A tyrosine sits in a loop of the target, just after an arginine and a phenylalanine, offering a binder both an aromatic ring and hydrogen-bonding groups. The target is the formyl transferase C-terminal domain-containing protein of Aphanomyces astaci, and the binder is a nanobody.

Target: MNMQMWRAVGETVGVMCAFASKSVMLIEMHVPSVADVAAMETHMATWTSPPRLDQVDAGSFFYDRFYNALWVRTADTKWVVVTKVQPAGRKVFTPADFANQNKLHPRTQYEFDAVLKE

Starting nanobody: QVQLVESGGGLAKPGGSLRLSCVATGTIPSINVMGWYRQAPGKDRELVAEIDSDGNTYYADSVKGRFTISRDDAKNAVYLQMSDLKSEDTAVYYCNIEGPDPSVSGFEILVYWGQGTRVTVSS

Predicted complex (target, then binder):
Amino acid sequence: MNMQMWRAVGETVGVMCAFASKSVMLIEMHVPSVADVAAMETHMATWTSPPRLDQVDAGSFFYDRFYNALWVRTADTKWVVVTKVQPAGRKVFTPADFANQNKLHPRTQYEFDAVLKE
Amino acid sequence: QVQLVESGGGLAKPGGSLRLSCVATGTIPSINVMGWYRQAPGKDRELVAEIDSDGNTYYADSVKGRFTISRDDAKNAVYLQMSDLKSEDTAVYYCNIEGPDPSVSGFEILVYWGQGTRVTVSS
Repeated sequence: MNMQMWRAVGETVGVMCAFASKSVMLIEMHVPSVADVAAMETHMATWTSPPRLDQVDAGSFFYDRFYNALWVRTADTKWVVVTKVQPAGRKVFTPADFANQNKLHPRTQYEFDAVLKE
Repeated sequence: QVQLVESGGGLAKPGGSLRLSCVATGTIPSINVMGWYRQAPGKDRELVAEIDSDGNTYYADSVKGRFTISRDDAKNAVYLQMSDLKSEDTAVYYCNIEGPDPSVSGFEILVYWGQGTRVTVSS
């Protein structure tokens, strides 16, 4: 997955990736403010098994059920907040719809994979 | 200011049952998740069960089919019915409430914990 495409702030340009062996387009996203990052990471630190943030690879993500967001790790150890996704052949999902479809739990680390082109 | 008070812990035999209760006082977020965590000696605290304000539930695999979480919004209470108790269920059980902070814009989460109630399962 090309993490450089994750720098598009306020644009509707999609980032194509895969989850559970199916293509997914990440279609709305923004870079969180320093204050937003601090709030999210402070909350993660309260979890029973906090993620080791220096070991969370680019493309890893967490579901935020209270703010309806996917927090996706970028290559430079930062975050992008994704607010709309489109699984292949489906309508546009909110993060809550996506989490429900894939049975995601908020405190679990998941991975987006690169889409293989041949 | 929110305070959580757990009750219902105690001693049980294997195969037995206990019902934990937790009552919140103060103003809790209107959108929230109420939950039960447990911590056995020498182990990390783990999520046991949770229930959101729409009634959706989640259970740890180790307790599925044996424990049932419920809530009473009129009383700001959350309950854990524990059945078919096992020795590995021995722990201090903590009540928890989480919800978004309505007083700020951003991603802040308010987190409240009870003081814990001890459950001991022994033959």

That tyrosine is Tyr67. Numbering runs sequentially along each chain, with no antibody scheme. Every structure and outcome here is a computer prediction, and none is measured. Each round is compared with the working design, the best so far.

## Round 1: V33T+E98D

What does V33T+E98D, spanning CDR1 and CDR3, do?

Result: Predicted affinity falls. Binder Val33 originally rests against target Arg65 and Phe66, while binder Glu98 touches Phe66, hydrogen-bonds to His43 and forms a salt bridge with Arg107. The variant cannot be placed reliably, and neither change can be blamed alone.

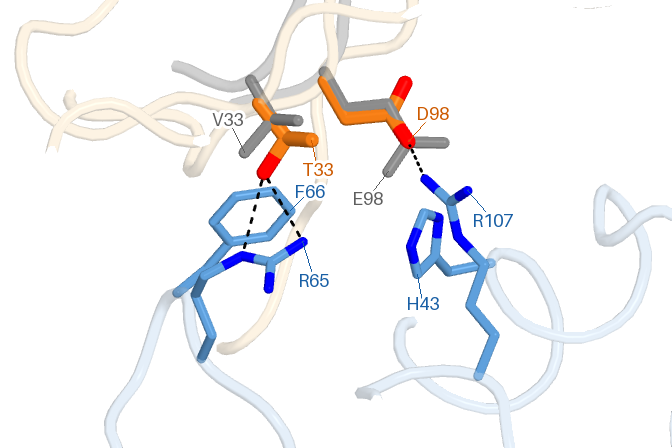
V33T+E98D, with old side chains gray, new ones orange, and target His43, Arg65, Phe66 and Arg107 blue. These views use one predicted model apiece and draw its polar contacts as dashes; the description keeps to bonds found in a majority of the models.

## Round 2: E98R

What if E98R reverses that CDR3 charge?

Result: The variant ranks far lower. No dependable binding arrangement emerges. The likely cause is that a positive side chain now faces target Arg107, replacing attraction with repulsion.

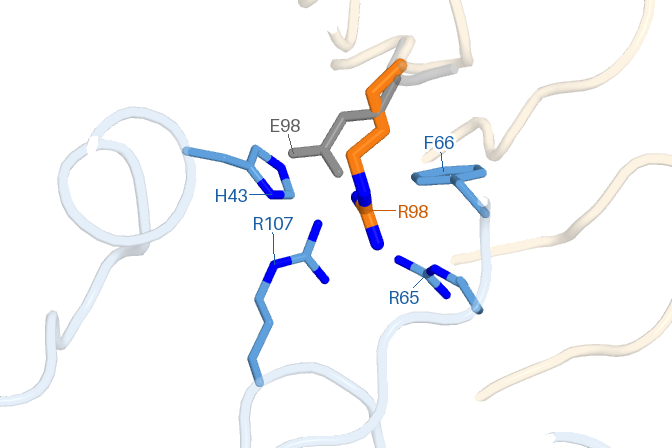
E98R laid onto the earlier pose, beside target His43, Arg65, Phe66 and Arg107.

## Round 3: F107M

How does F107M, trading a CDR3 ring for a flexible chain, fare?

Result: Predicted affinity rises, and the change enters the working design. Methionine keeps the ring's contacts with target Asp36, Tyr67 and Trp71, gives up Val81, and adds a backbone hydrogen bond to Asp36. Binder Glu98 settles against target His43, while binder Ile109 leaves Tyr67. The new bond may account for the gain.

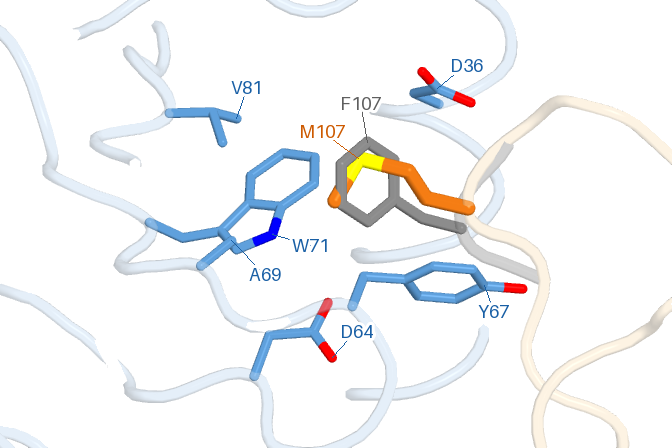
F107M among target Asp36, Tyr67, Trp71 and Val81.

## Round 4: D52I+E98R

What happens when D52I+E98R pairs the charge reversal with a CDR2 change?

Result: Predicted affinity falls steeply. Binder Asp52 has no consistent partner to lose, whereas Glu98 engages target His43, Phe66 and Arg107. The variant's placement is uncertain, as with E98R alone, so isoleucine evidently offers no rescue.

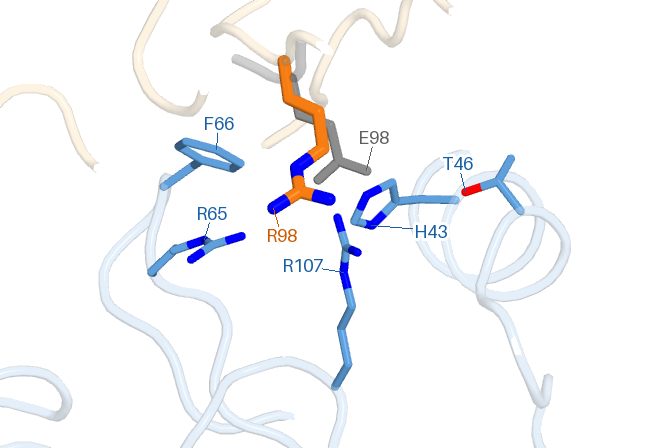
E98R superimposed on the earlier pose, near target His43, Arg65, Phe66 and Arg107.

## Round 5: P100L+G106S

How does CDR3 respond to P100L+G106S?

Result: This design ranks lower. Leucine covers target Phe66 and Tyr67 as proline does, and serine makes a backbone hydrogen bond to Tyr67, which glycine only brushes. Despite other added contacts, binder Met107 loses its bond to target Asp36, and binder Glu108 leaves Ala39. Proline and glycine both influence backbone shape, so the loop may sit less well without them.

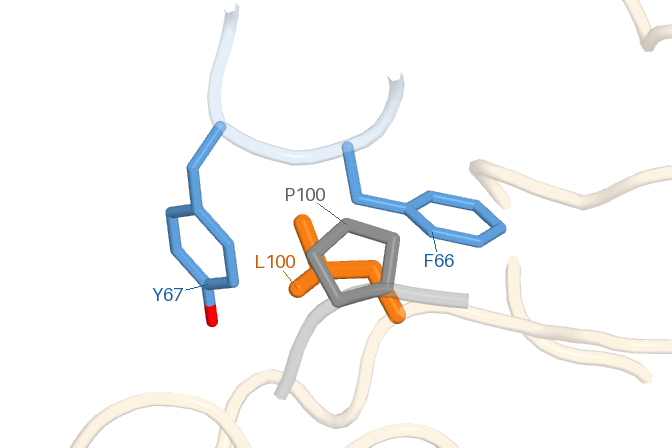
P100L beside target Phe66 and Tyr67.

## Round 6: Y58L

What follows when Y58L removes a ring from CDR2?

Result: Predicted affinity is about level, and the working design keeps tyrosine. Binder Tyr58 leans on target His105, while leucine finds no lasting partner. The contacts do not explain why that loss is tolerated.

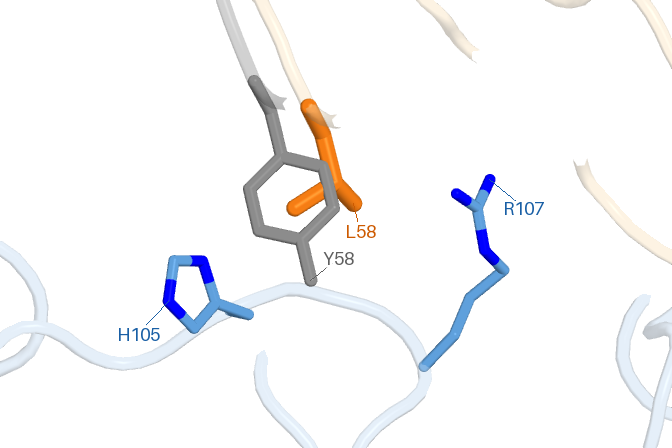
Y58L with target His105 and Arg107.

## Round 7: E50Y+E98I

Suppose E50Y+E98I neutralizes acids in CDR2 and CDR3: what then?

Result: It ranks far below the working design. Binder Glu50 pairs with target Arg65, and binder Glu98 with target Arg107. Neither replacement can form a salt bridge, which plausibly explains why no convincing complex is predicted.

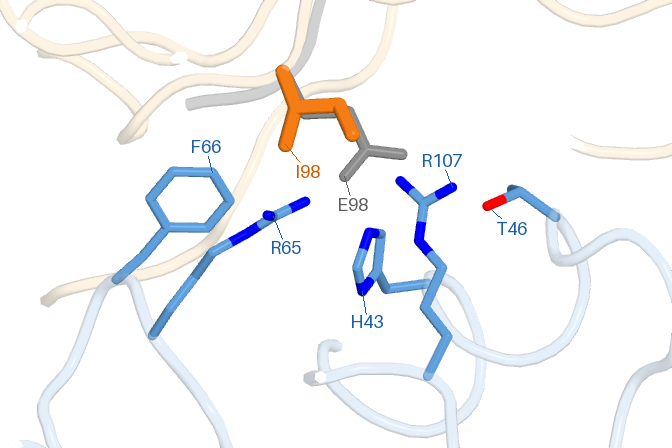
E98I overlaid on the earlier pose, with target His43, Arg65, Phe66 and Arg107.

## Round 8: E50L+G106M

What do the hydrophobic side chains of E50L+G106M bring?

Result: A large fall in predicted affinity follows. Leucine cannot maintain the salt bridge to target Arg65, and methionine adds bulk where glycine skims target Asp36 and Tyr67. Either could be responsible, and there is no trustworthy structure to consult.

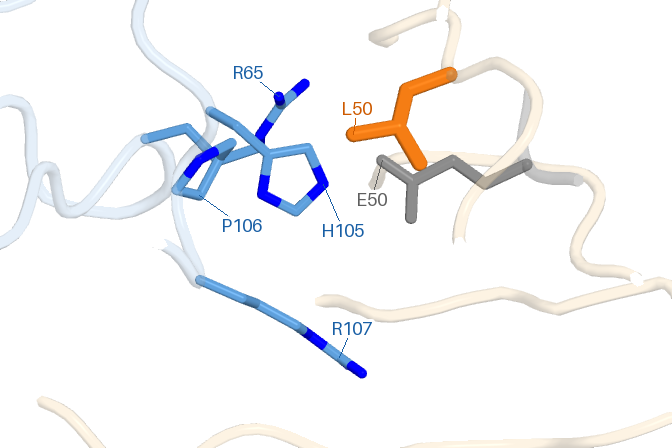
E50L near target Arg65, His105, Pro106 and Arg107.

## Round 9: M107F+E108S

Where does M107F+E108S, restoring the CDR3 ring and shrinking its neighbour, lead?

Result: Predicted affinity rises sharply, and both changes are carried forward. Binder Phe107 retains the backbone bond to target Asp36 and contact with Tyr67, but exchanges Trp71 for the helical residues Ala39, Met40 and His43. Binder Ser108 keeps glutamate's backbone bond to Tyr67 and releases Ala39. Binder Gly106 and Ile109 now engage Tyr67 too, and Glu98 adds a salt bridge to target Arg65.

This design differs from the start only by E108S and ranks far above it, which isolates the serine's contribution. The smaller, neutral side chain may free the helix surface for the ring.

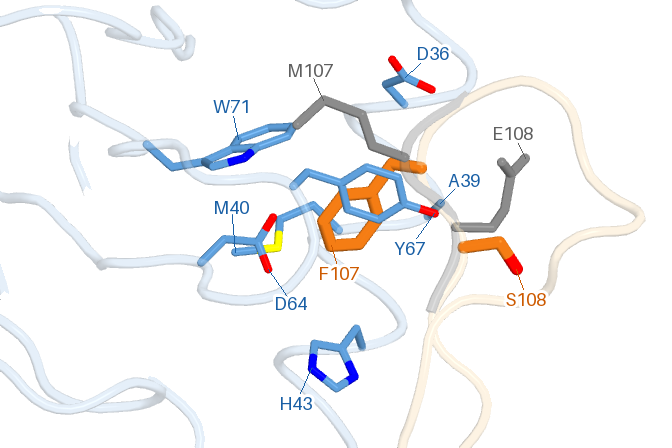
M107F+E108S among target Asp36, Ala39, Met40, His43, Tyr67 and Trp71.

## Round 10: V33A

What comes of trimming a CDR1 side chain with V33A?

Result: The trimmed design ranks lower. Valine reaches target Arg65 and Phe66, but alanine reaches only Phe66, suggesting that valine's branches fill useful space.

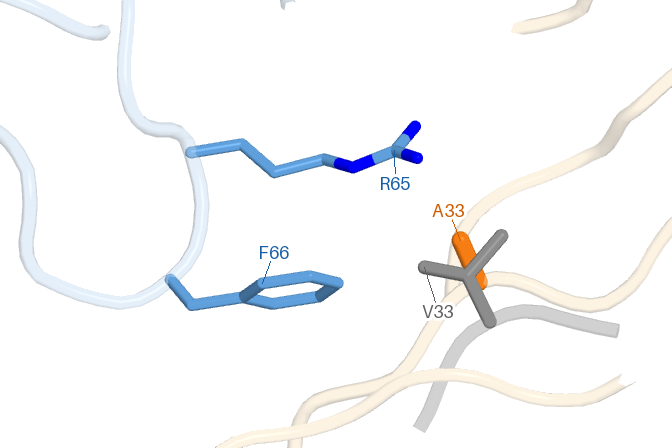
V33A next to target Arg65 and Phe66.

## Round 11: F107D+S108M

How does F107D+S108M play out in CDR3?

Result: Predicted affinity falls a long way. The ring lying along the target helix is gone, and the nanobody finds no reliable position. Aspartate may repel target Asp36, and methionine may crowd the spot where serine's backbone meets Tyr67, but these effects are not separated.

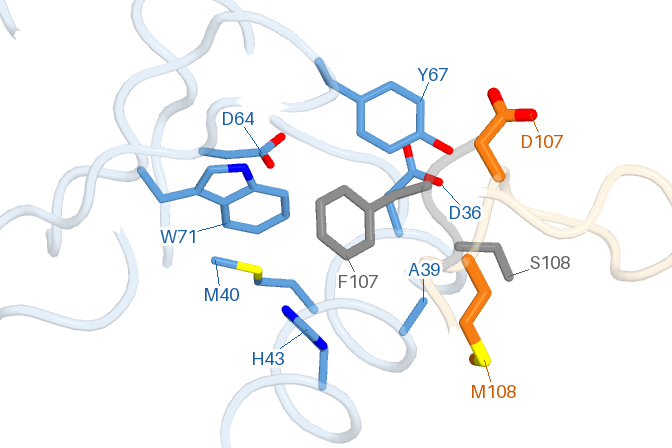
F107D+S108M placed on the earlier pose, with target Asp36, Ala39, Met40, His43 and Tyr67.

## Round 12: Y58K+G106S

What should we expect from Y58K+G106S, in CDR2 and CDR3?

Result: The pair ranks much lower. Lysine preserves contact with target His105 and adds a hydrogen bond to it. Serine, however, lacks glycine's backbone bond to target Tyr67, and binder Phe107 shifts from target Ala39 and Met40 toward Ala69 and Val81, losing its bond to Asp36. That shift may matter, though lysine's charge could also contribute.

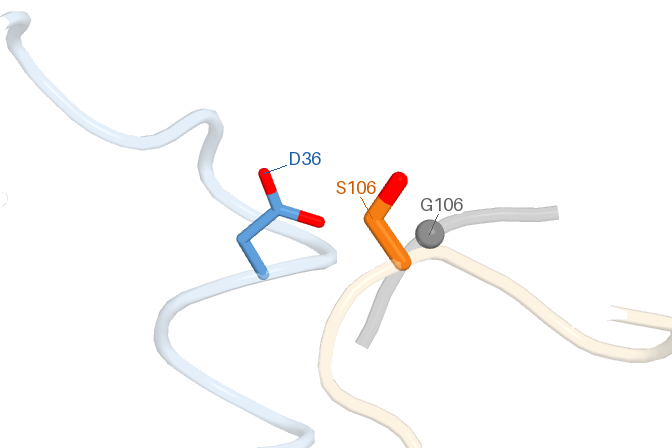
G106S with target Asp36.

## Round 13: N32Y+E50D

What about N32Y+E50D, with a new CDR1 ring and a shorter CDR2 acid?

Result: Predicted affinity falls heavily. Binder position 32 only grazes target Phe66 either way. Binder Glu50 bridges target Arg65 and Arg107, whereas aspartate reaches only Arg65, and binder Ile109 slips off Tyr67. Length may matter alongside charge, although E50D is not tested alone.

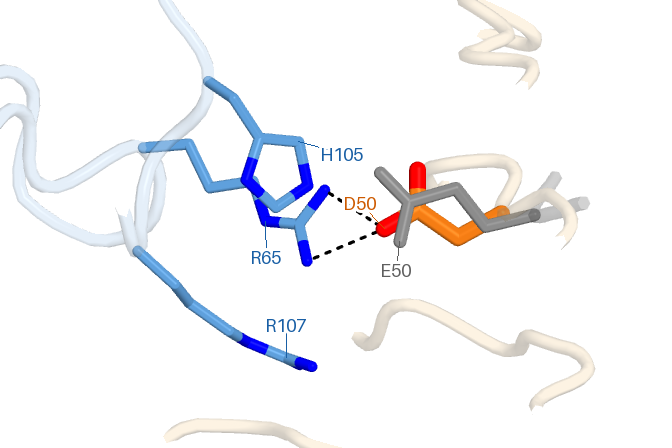
E50D beside target Arg65, His105 and Arg107.

## Round 14: Y58N

How does the small, polar replacement Y58N compare?

Result: It ranks far lower. Tyrosine's packing against target His105 dwindles to a glancing touch. Leucine loses that packing without penalty in an earlier working design, so the contact alone is no explanation. Hydrophobic bulk may count, or the altered CDR3 may make this position more sensitive.

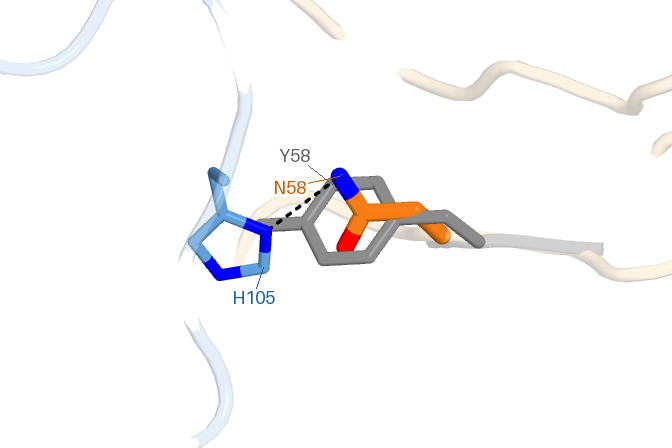
Y58N alongside target His105.

## Round 15: N32Q+Y58W

What happens when N32Q+Y58W enlarges side chains in CDR1 and CDR2?

Result: Predicted affinity falls. Glutamine sits more firmly on target Phe66 than asparagine does, tryptophan maintains contact with target His105, and binder Phe107 picks up target Asp64. These contacts leave the decline unexplained.

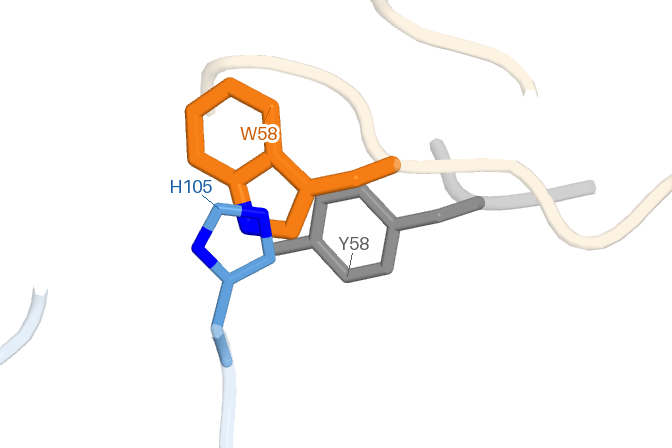
Y58W next to target His105.

## What this target wants

The highest-ranked design comes from round 9 and carries E108S as its only net change. Its interface is predicted with moderate confidence.

Final nanobody: QVQLVESGGGLAKPGGSLRLSCVATGTIPSINVMGWYRQAPGKDRELVAEIDSDGNTYYADSVKGRFTISRDDAKNAVYLQMSDLKSEDTAVYYCNIEGPDPSVSGFSILVYWGQGTRVTVSS

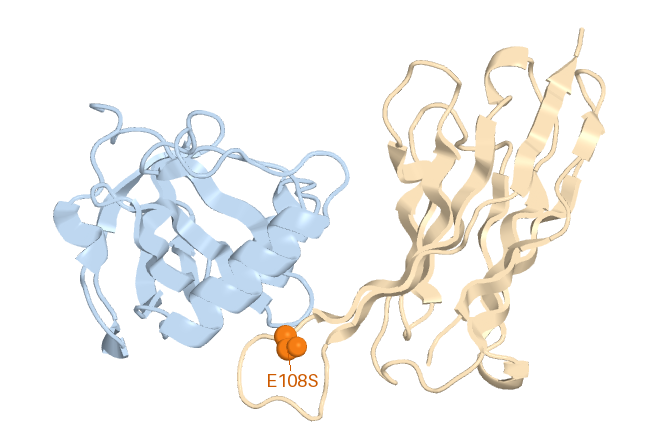
The final complex, with the target pale blue, the binder pale orange and the E108S side chain as orange spheres.

The predictions favor a CDR3 fitted around target Tyr67, with backbone hydrogen bonds from binder Gly106 and a small, neutral Ser108. Binder position 107 wants a hydrophobic side chain: methionine ranks higher beside Glu108, but the best design pairs serine with a phenylalanine lying against the target helix. Binder Val33, Pro100 and Ile109 supply nonpolar cover for target Phe66.

They also favor glutamates at binder positions 50 and 98, long enough to reach both target Arg65 and Arg107, and tyrosine at 58 against target His105. In the framework, Tyr37 hydrogen-bonds to target Arg107 and joins binder Arg45 against target Thr48, though neither is varied.

The clearest things to avoid are a positive charge at binder position 98, alanine at 33 and asparagine at 58. Shortening or neutralizing either glutamate, replacing Gly106 and putting an acid at 107 also accompany lower predicted affinity, but that evidence comes only from paired changes.